Side-chain replacements in an antibody against a YCII-related protein

The target is a YCII-related domain-containing protein from Bacteroidota: MNYYILDYITSDNYLEERVKYRKEHLNHATEYFNEGYLILGGAIDSANEAVLVFKADSDKIVKAFAENDPYVKNGLIKSWLVKKWNVVIGD

The starting antibody Fv, with heavy (H:) and light (L:) chains each numbered sequentially: VH: EVQLVQSGAEVKKPGSSVKVSCKASGGTTKIIADSWVRQAPGQGLEWMGVILSGFRRLNYAQKFQGRVTITADESTSTAYMELSSLRSEDTAVYYCARQIFSDDVDQSYYWGQGTLVTVSS VL: NFMLTQPHSVSESPGKTVTISCTRSSGKINFYEVQWYQQRPGSAPTTVIYENDKRPSGVPDRFSGSIDSSSNSASLTISGLKTEDEADYYCQSQDGNLFYYVFGGGTKLTVL

Co-folded model of the target and the binder:
């Protein structure tokens, strides 16, 4: 069981456009949260970046999350990257 | 049809606590935000805080931070709000309000009937 | 933290149209969702508009909501006013955390 960081760089129109997709996005996140994959998610600073933390056996489920995320599919996310997080302190 | 049914009116002494319940009928598997809102006599609506089901996230209005505790019991579909160190100015009707995040629900915002809490010596 | 400012009262005759404004003090109105609630005397609030411009089932189409980015405000418009529309109306929106909620001060609508 590994930890992963999904880093989203938001588009210039993210704050305006997310109202349209907020429900779909939260439902998408809830599915992964209920299955025990998504642990934490939130915006960084002025929401120019968002970070999501996952617990999974591989990065495949994290990439699937991003590829099927309504925010990614509708152009609200300019780019995304999955990083393996070697956790030393915490659970 | 979601209905929110709250516990009955209460009369409390200053310095005590009150715990109001809000039971939902007509469940959902989607994320739910349960807010607590109060209304003092002749005044407007005042948001107190929210609990999100499934994410275990709590947000409290700054005014009530340290005095309010919002909890939920998913097995009984019941949310609770406890307000401690009661004062006479806490006399109000307390409402629960539920937001359901689902595309298959045409009304996403529901209100309980309200619970009158009277704080008097 | 921000405020939502509503007129204290508005009045208009039956059959006419009224617009109730809701102006956001900081942050952009269009970055968040606006809800509108109706509260008749002695009753719990009920939702008349959610997500800026959507009506719950059972709310007549003479109720409409809109957003104006240039004035940083939301509006509730009620056309074909009926005496049963006499109530207090509250707008509500979120702050940057999306789960911090703020209510406007409320508007008393009188139908004369």
């Amino acid at each position: 069981m590994n930890y992963y960081i999904l880093d989203y760089i938001t588009s210039d129109n993210y704050l305006e456009e997310r109202v349209k997709y907020r429900k779909e996005h939260l439902n998408h996140a809830t599915e992964y949260f209920n299955e025990g994959y998504l642990i934490l998610g939130g915006a960084i600073d002025s929401a120019n970046e968002a970070v999501l933390v996952f617990k999974a056996d591989s990065d495949k489920i994290v990439k699937a999350f991003a590829e099927n995320d309504p925010y990614v599919k509708n152009g609200l996310i300019k780019s995304w990257l999955v990083k393996k997080w070697n956790v030393v302190i915490g659970d | 049809e979601v209905q929110l049914v709250q516990s009955g009116a209460e009369v409390k002494k200053p310095g005590s606590s009150v715990k109001v319940s809000c039971k939902a009928s007509g469940g959902t598997t989607k994320i739910i935000a349960d807010s607590w809102v109060r209304q003092a006599p002749g005044q407007g609506l005042e948001w107190m805080g929210v609990i999100l089901s499934g994410f275990r996230r709590l947000n409290y209005a700054q005014k009530f931070q340290g005095r309010v505790t919002i909890t939920a019991d998913e097995s009984t579909s019941t949310a609770y709000m406890e307000l401690s160190s009661l004062r006479s100015e806490d006399t109000a009707v307390y409402y629960c309000a539920r937001q359901i995040f689902s595309d298959d629900v045409d009304q996403s915002y529901y209100w309980g009937q309200g619970t009158l809490v009277t704080v008097s010596s | 933290n921000f405020m939502l400012t509503q007129p204290h009262s508005v009045s208009e005759s039956p059959g006419k149209t009224v617009t109730i404004s809701c102006t956001r003090s900081s942050g952009k109105i269009n970055f968040y969702e606006v809800q509108w609630y109706q509260q008749r005397p002695g009753s719990a609030p009920t939702t008349v508009i959610y997500e800026n411009d959507k009506r719950p089932s059972g709310v007549p189409d003479r109720f409409s909501g809109s957003i104006d980015s240039s004035s940083n405000s939301a509006s509730l418009t009620i056309s074909g006013l009926k005496t049963e529309d006499e109530a207090d109306y509250y707008c509500q929106s979120q702050d940057g955390n999306l789960f911090y909620y703020v209510f406007g001060g409320g508007t008393k609508l009188t139908v004369l």

All structures and binding outcomes here come from prediction, and none has been measured.

The first mutant is L:F99D, in CDR-L3, where the phenylalanine only grazes R22 and L26 of the target (target residues carry no prefix). It is predicted to bind more weakly than the start, which remains the running best. No reliable pose emerges, so a penalty for placing a carboxylate near nonpolar L26 is only a guess.

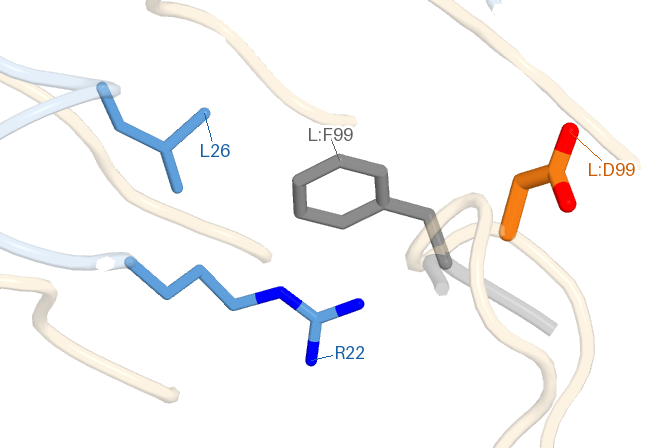
L:F99D beside R22 and L26, with the old side chain gray, the new one orange and target residues blue. Here and below, any dashes link polar atoms that lie close in one sampled model; the description keeps to bonds found in a majority of the models.

H:F101M replaces a CDR-H3 ring that lies against L26, at a position whose backbone hydrogen-bonds to N27. The modelled interface deteriorates, and the antibody cannot be placed with confidence. Methionine is also hydrophobic, so the ring's shape or rigidity may matter.

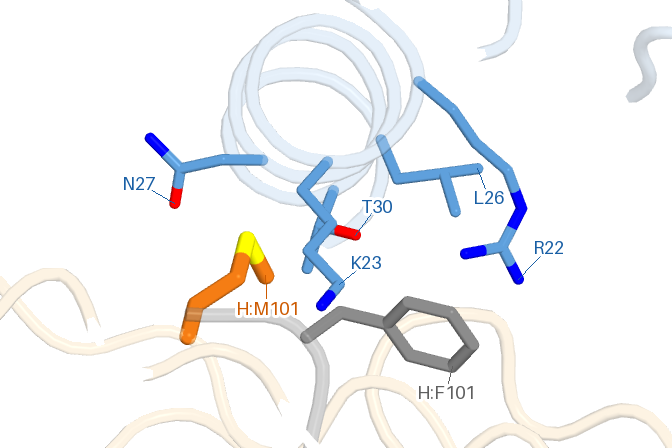
H:F101M with target R22, K23, L26, N27 and T30.

In CDR-L2, L:E51W replaces a glutamate that both rests against K23 and forms a salt bridge with it. Predicted binding is about the same, and the replacement is not kept. Tryptophan still lies along K23, and L:E33 gains packing against R22. Nonpolar contact plausibly makes up for the lost charge pair.

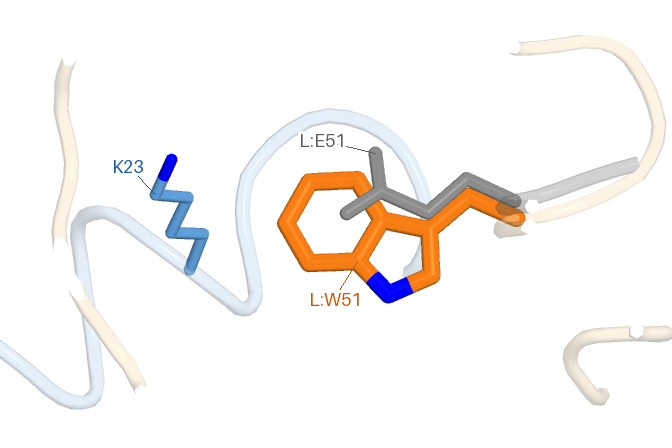
L:E51W next to target K23.

L:N97D alters a CDR-L3 asparagine that has no lasting contact with the target. This mutant is expected to be a stronger binder and becomes the running best. The aspartate forms a salt bridge with R18, the likely source of the gain, since it adds a complementary charge with little change in size. Elsewhere, K23 gains a backbone hydrogen bond with H:S102 and a salt bridge with H:D103, while L:Q94 hydrogen-bonds to R22.

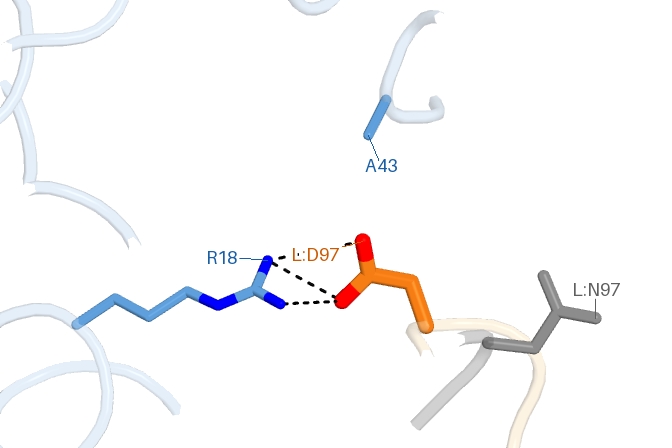
L:N97D with target R18 and A43.

H:I31Y+H:D103Q changes a CDR-H1 isoleucine that sits against T30, and the CDR-H3 aspartate that pairs with K23 but lies near the like charge of E24. The pair is predicted to bind more weakly than the running best and is dropped. Tyrosine still touches T30, and glutamine rests against E24. H:S108 gains a hydrogen bond to K23, but the salt bridge goes, as do the H:S102 and L:Q94 hydrogen bonds. The bulkier tyrosine may shift the loops, though neither replacement is tested alone.

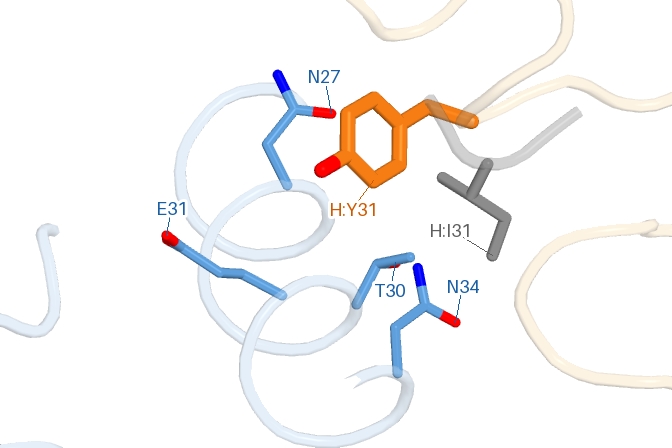
H:I31Y among target N27, T30, E31 and N34.

L:E51Q swaps the glutamate that packs and pairs with K23 for its neutral amide. A weaker binder is expected, so glutamate stays. Glutamine makes no steady contact, and the backbone hydrogen bond between H:F101 and N27 disappears. Read beside the earlier tryptophan, this suggests that the position needs to hold K23 through either charge or a broad surface, and glutamine offers neither.

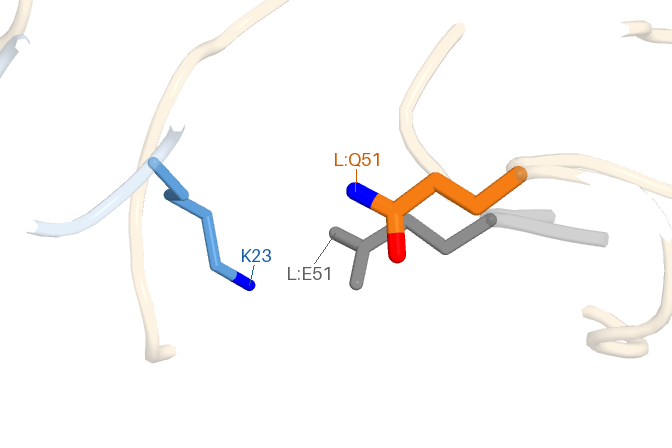
L:E51Q next to target K23.

L:F99Q returns to the CDR-L3 phenylalanine, which in the running best lies against R22 and L26. The modelled interface is about as good as before, and the running best stands. Glutamine has no steady partner and the H:S102 bond to K23 is lost, but L:D97 gains a salt bridge with R22, which may compensate. The ring seems dispensable here, and the earlier aspartate may have suffered from its charge, although it was tried in a different background.

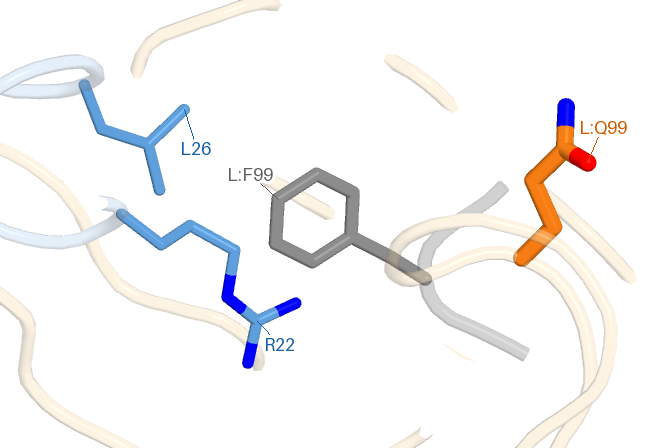
L:F99Q beside target R22 and L26.

H:S102P puts proline in place of the CDR-H3 serine whose backbone hydrogen-bonds to K23. The mutant is predicted to bind more weakly and is set aside. Proline loses that bond and merely brushes N27. It has no backbone amide hydrogen and restricts loop geometry, and either property could explain the result.

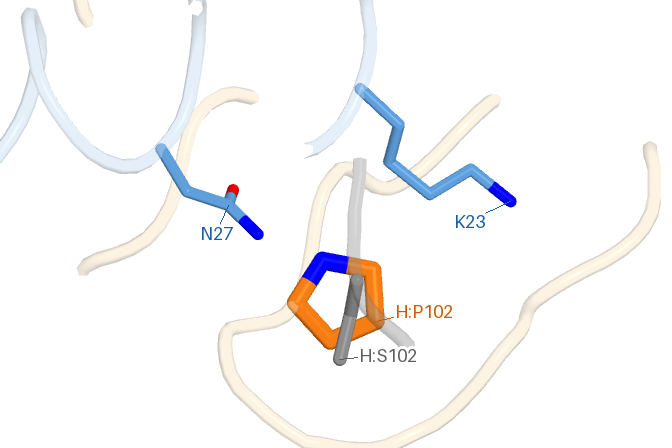
H:S102P with target K23 and N27.

H:F55I+L:K28R replaces a CDR-H2 phenylalanine that spreads across L26, A29, T30 and F33, along with a CDR-L1 lysine that has no stable target contact. The modelled interface deteriorates, and neither is kept. Isoleucine reaches only T30, arginine finds no partner, and the H:S102 bond to K23 is lost. Reduced cover of the largely nonpolar patch is the likelier cause, but the pairing leaves that unproven.

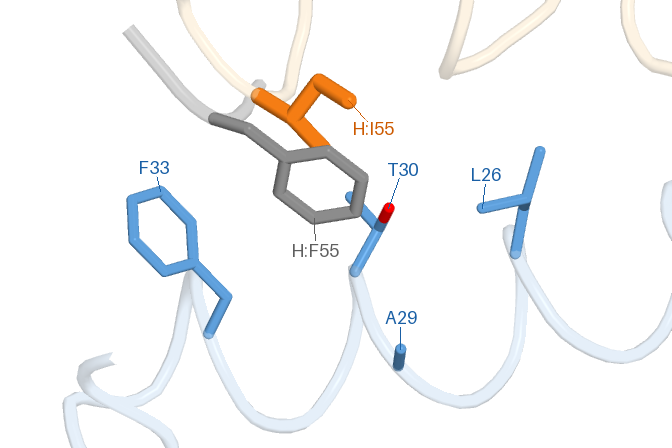
H:F55I with target L26, A29, T30 and F33.

In H:F101H+L:F99A, the heavy-chain phenylalanine being replaced touches K23 and L26 and bonds through its backbone to N27, while the light-chain one touches R22 and L26. A far weaker binder is expected, and the running best is unchanged. There is no dependable pose from which to read contacts. Both rings border L26, so making one polar and removing the other may leave that leucine poorly covered.

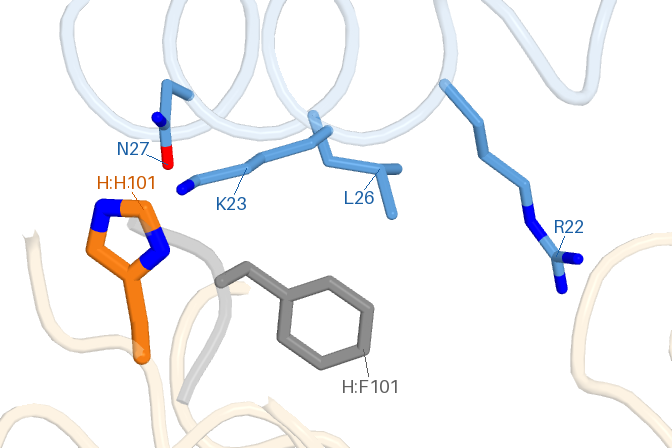
H:F101H among target R22, K23, L26 and N27.

H:D103S removes the negative charge that pairs with K23 and sits close to E24. Predicted binding holds roughly level, and aspartate is retained. Serine scarcely reaches K23, but H:S108 now hydrogen-bonds to it. The salt bridge may be worth little overall because repulsion from E24 offsets it.

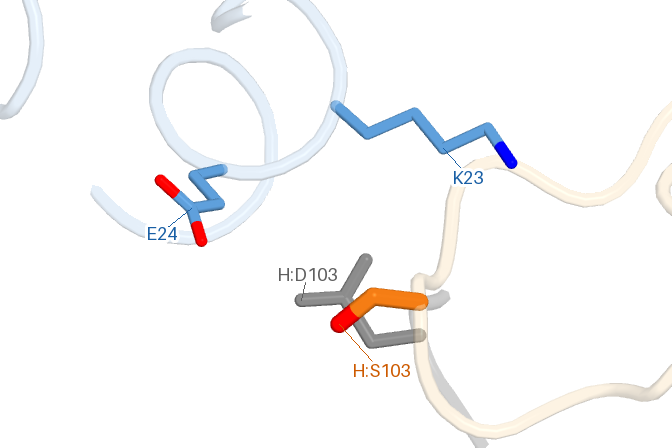
H:D103S beside target K23 and E24.

H:D103T+L:Y32F changes the same aspartate and a CDR-L1 tyrosine that hydrogen-bonds to R18. The mutant is expected to bind about as well as the running best and is not carried forward. Threonine only skims K23 and E24, as phenylalanine does R18 and V19. H:S108 again bonds to K23, while the backbone bonds of H:F101 and H:S102 are lost. The contacts do not explain why these losses cost so little.

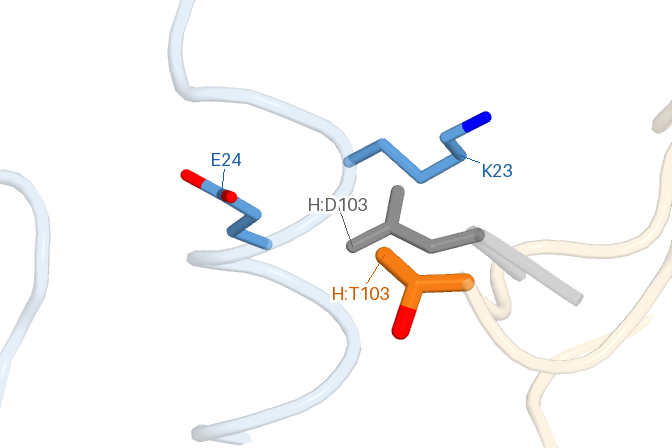
H:D103T beside target K23 and E24.

H:F55L+H:F101K replaces both the ring spanning L26, A29, T30 and F33 and the ring lying on K23 and L26. The modelled interface deteriorates sharply, so both phenylalanines stay. No trustworthy pose is found. Leucine may cover too little surface, and lysine would bring positive charge near R22 and K23, but their effects cannot be separated.

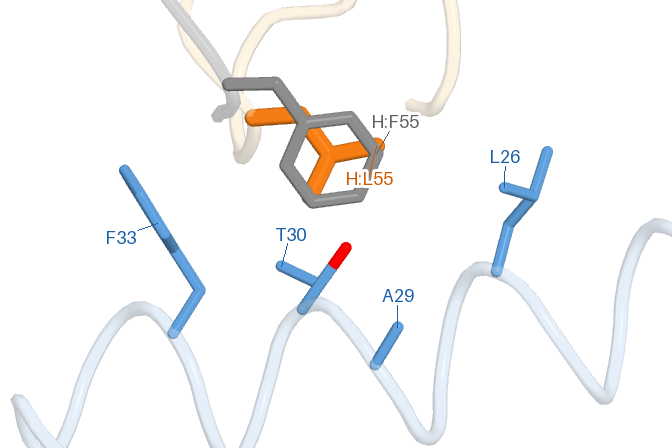
H:F55L with target L26, A29, T30 and F33.

H:G54L adds a side chain to a CDR-H2 glycine that lightly touches F33. Weaker binding is predicted, and the replacement is dropped. Leucine reaches T30, and N27 gains a hydrogen bond from H:K30 and packing from H:F101. However, CDR-H3 loses its backbone bonds to N27 and K23 and the H:D103 salt bridge. Leucine may make its local contact at the price of displacing another loop.

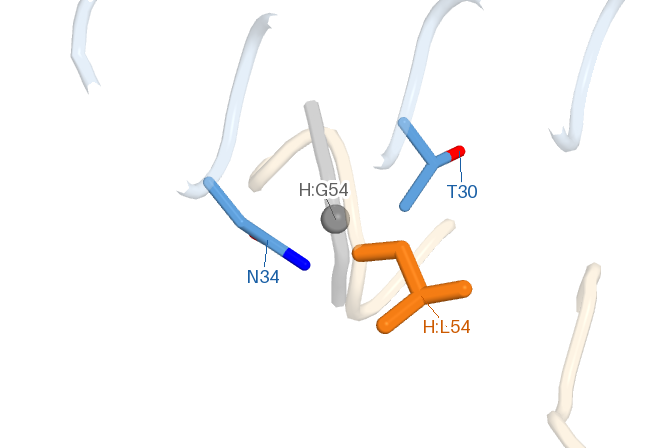
H:G54L near target T30 and N34.

H:I31T+H:G54P replaces the isoleucine resting on T30 and that same glycine at the edge of F33. The mutant is predicted to bind far more tightly and becomes the running best, with L:N97D retained. Threonine lies against L26 and hydrogen-bonds to its backbone, bonds to N27 and T30, and also engages N27 through its own backbone. Proline settles against T30 and F33. A small hydroxyl-bearing side chain probably suits these polar groups on the helix, while compact proline may add contact and stiffen the loop without leucine's reach. The gain belongs to the pair, as neither is tried alone.

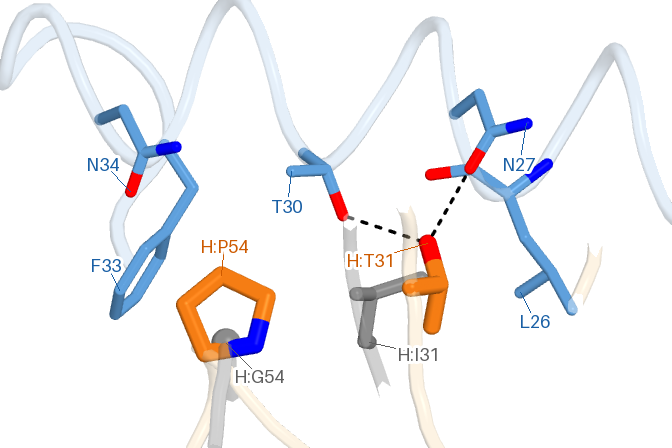
H:I31T+H:G54P with target L26, N27, T30, F33 and N34.

L:G96F places a ring at a CDR-L3 glycine with no persistent target contact. The modelled interface improves, making this mutant the running best. Phenylalanine lies across R18, V19 and R22, while L:F99 gives up its packing against R22. The valine and the hydrocarbon stems of the arginines probably offer a nonpolar surface that glycine left unused.

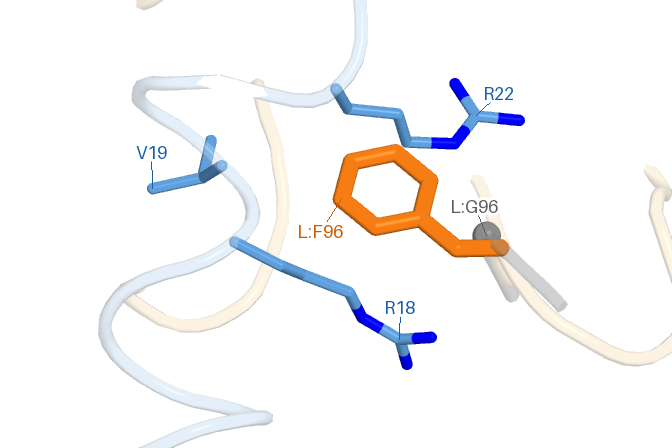
L:G96F with target R18, V19 and R22.

The overall best is therefore H:I31T+H:G54P+L:G96F+L:N97D, which has a confidently modelled interface and is expected to be a far stronger binder than the start: VH: EVQLVQSGAEVKKPGSSVKVSCKASGGTTKTIADSWVRQAPGQGLEWMGVILSPFRRLNYAQKFQGRVTITADESTSTAYMELSSLRSEDTAVYYCARQIFSDDVDQSYYWGQGTLVTVSS VL: NFMLTQPHSVSESPGKTVTISCTRSSGKINFYEVQWYQQRPGSAPTTVIYENDKRPSGVPDRFSGSIDSSSNSASLTISGLKTEDEADYYCQSQDFDLFYYVFGGGTKLTVL

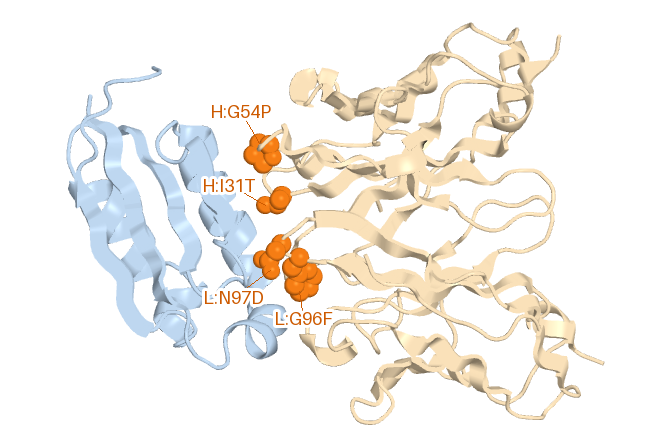
The whole final complex, with the target pale blue, the binder pale orange and side chains that differ from the start as orange spheres.

The predictions favor a binder that covers the target's helical surface with rings and well-placed polar groups. In the heavy chain, that means phenylalanine at H:101 against K23 and L26, phenylalanine at H:55 over A29, T30 and F33, and a CDR-H3 backbone able to hydrogen-bond to K23 and N27. They also favor threonine at H:31, bonding to L26, N27 and T30, together with proline at H:54 against T30, F33 and N34. In the light chain, they favor an aromatic ring at L:96 across R18, V19 and R22, an acid at L:97 for R18, and glutamate at L:51 for K23, where tryptophan does about as well.

H:103 tolerates small polar residues, and L:99 tolerates glutamine. The predictions argue against aspartate at L:99, glutamine at L:51, proline at H:102, leucine at H:54 and methionine at H:101. On the less direct evidence of paired replacements, they also disfavor tyrosine at H:31, isoleucine or leucine at H:55, and histidine or lysine at H:101.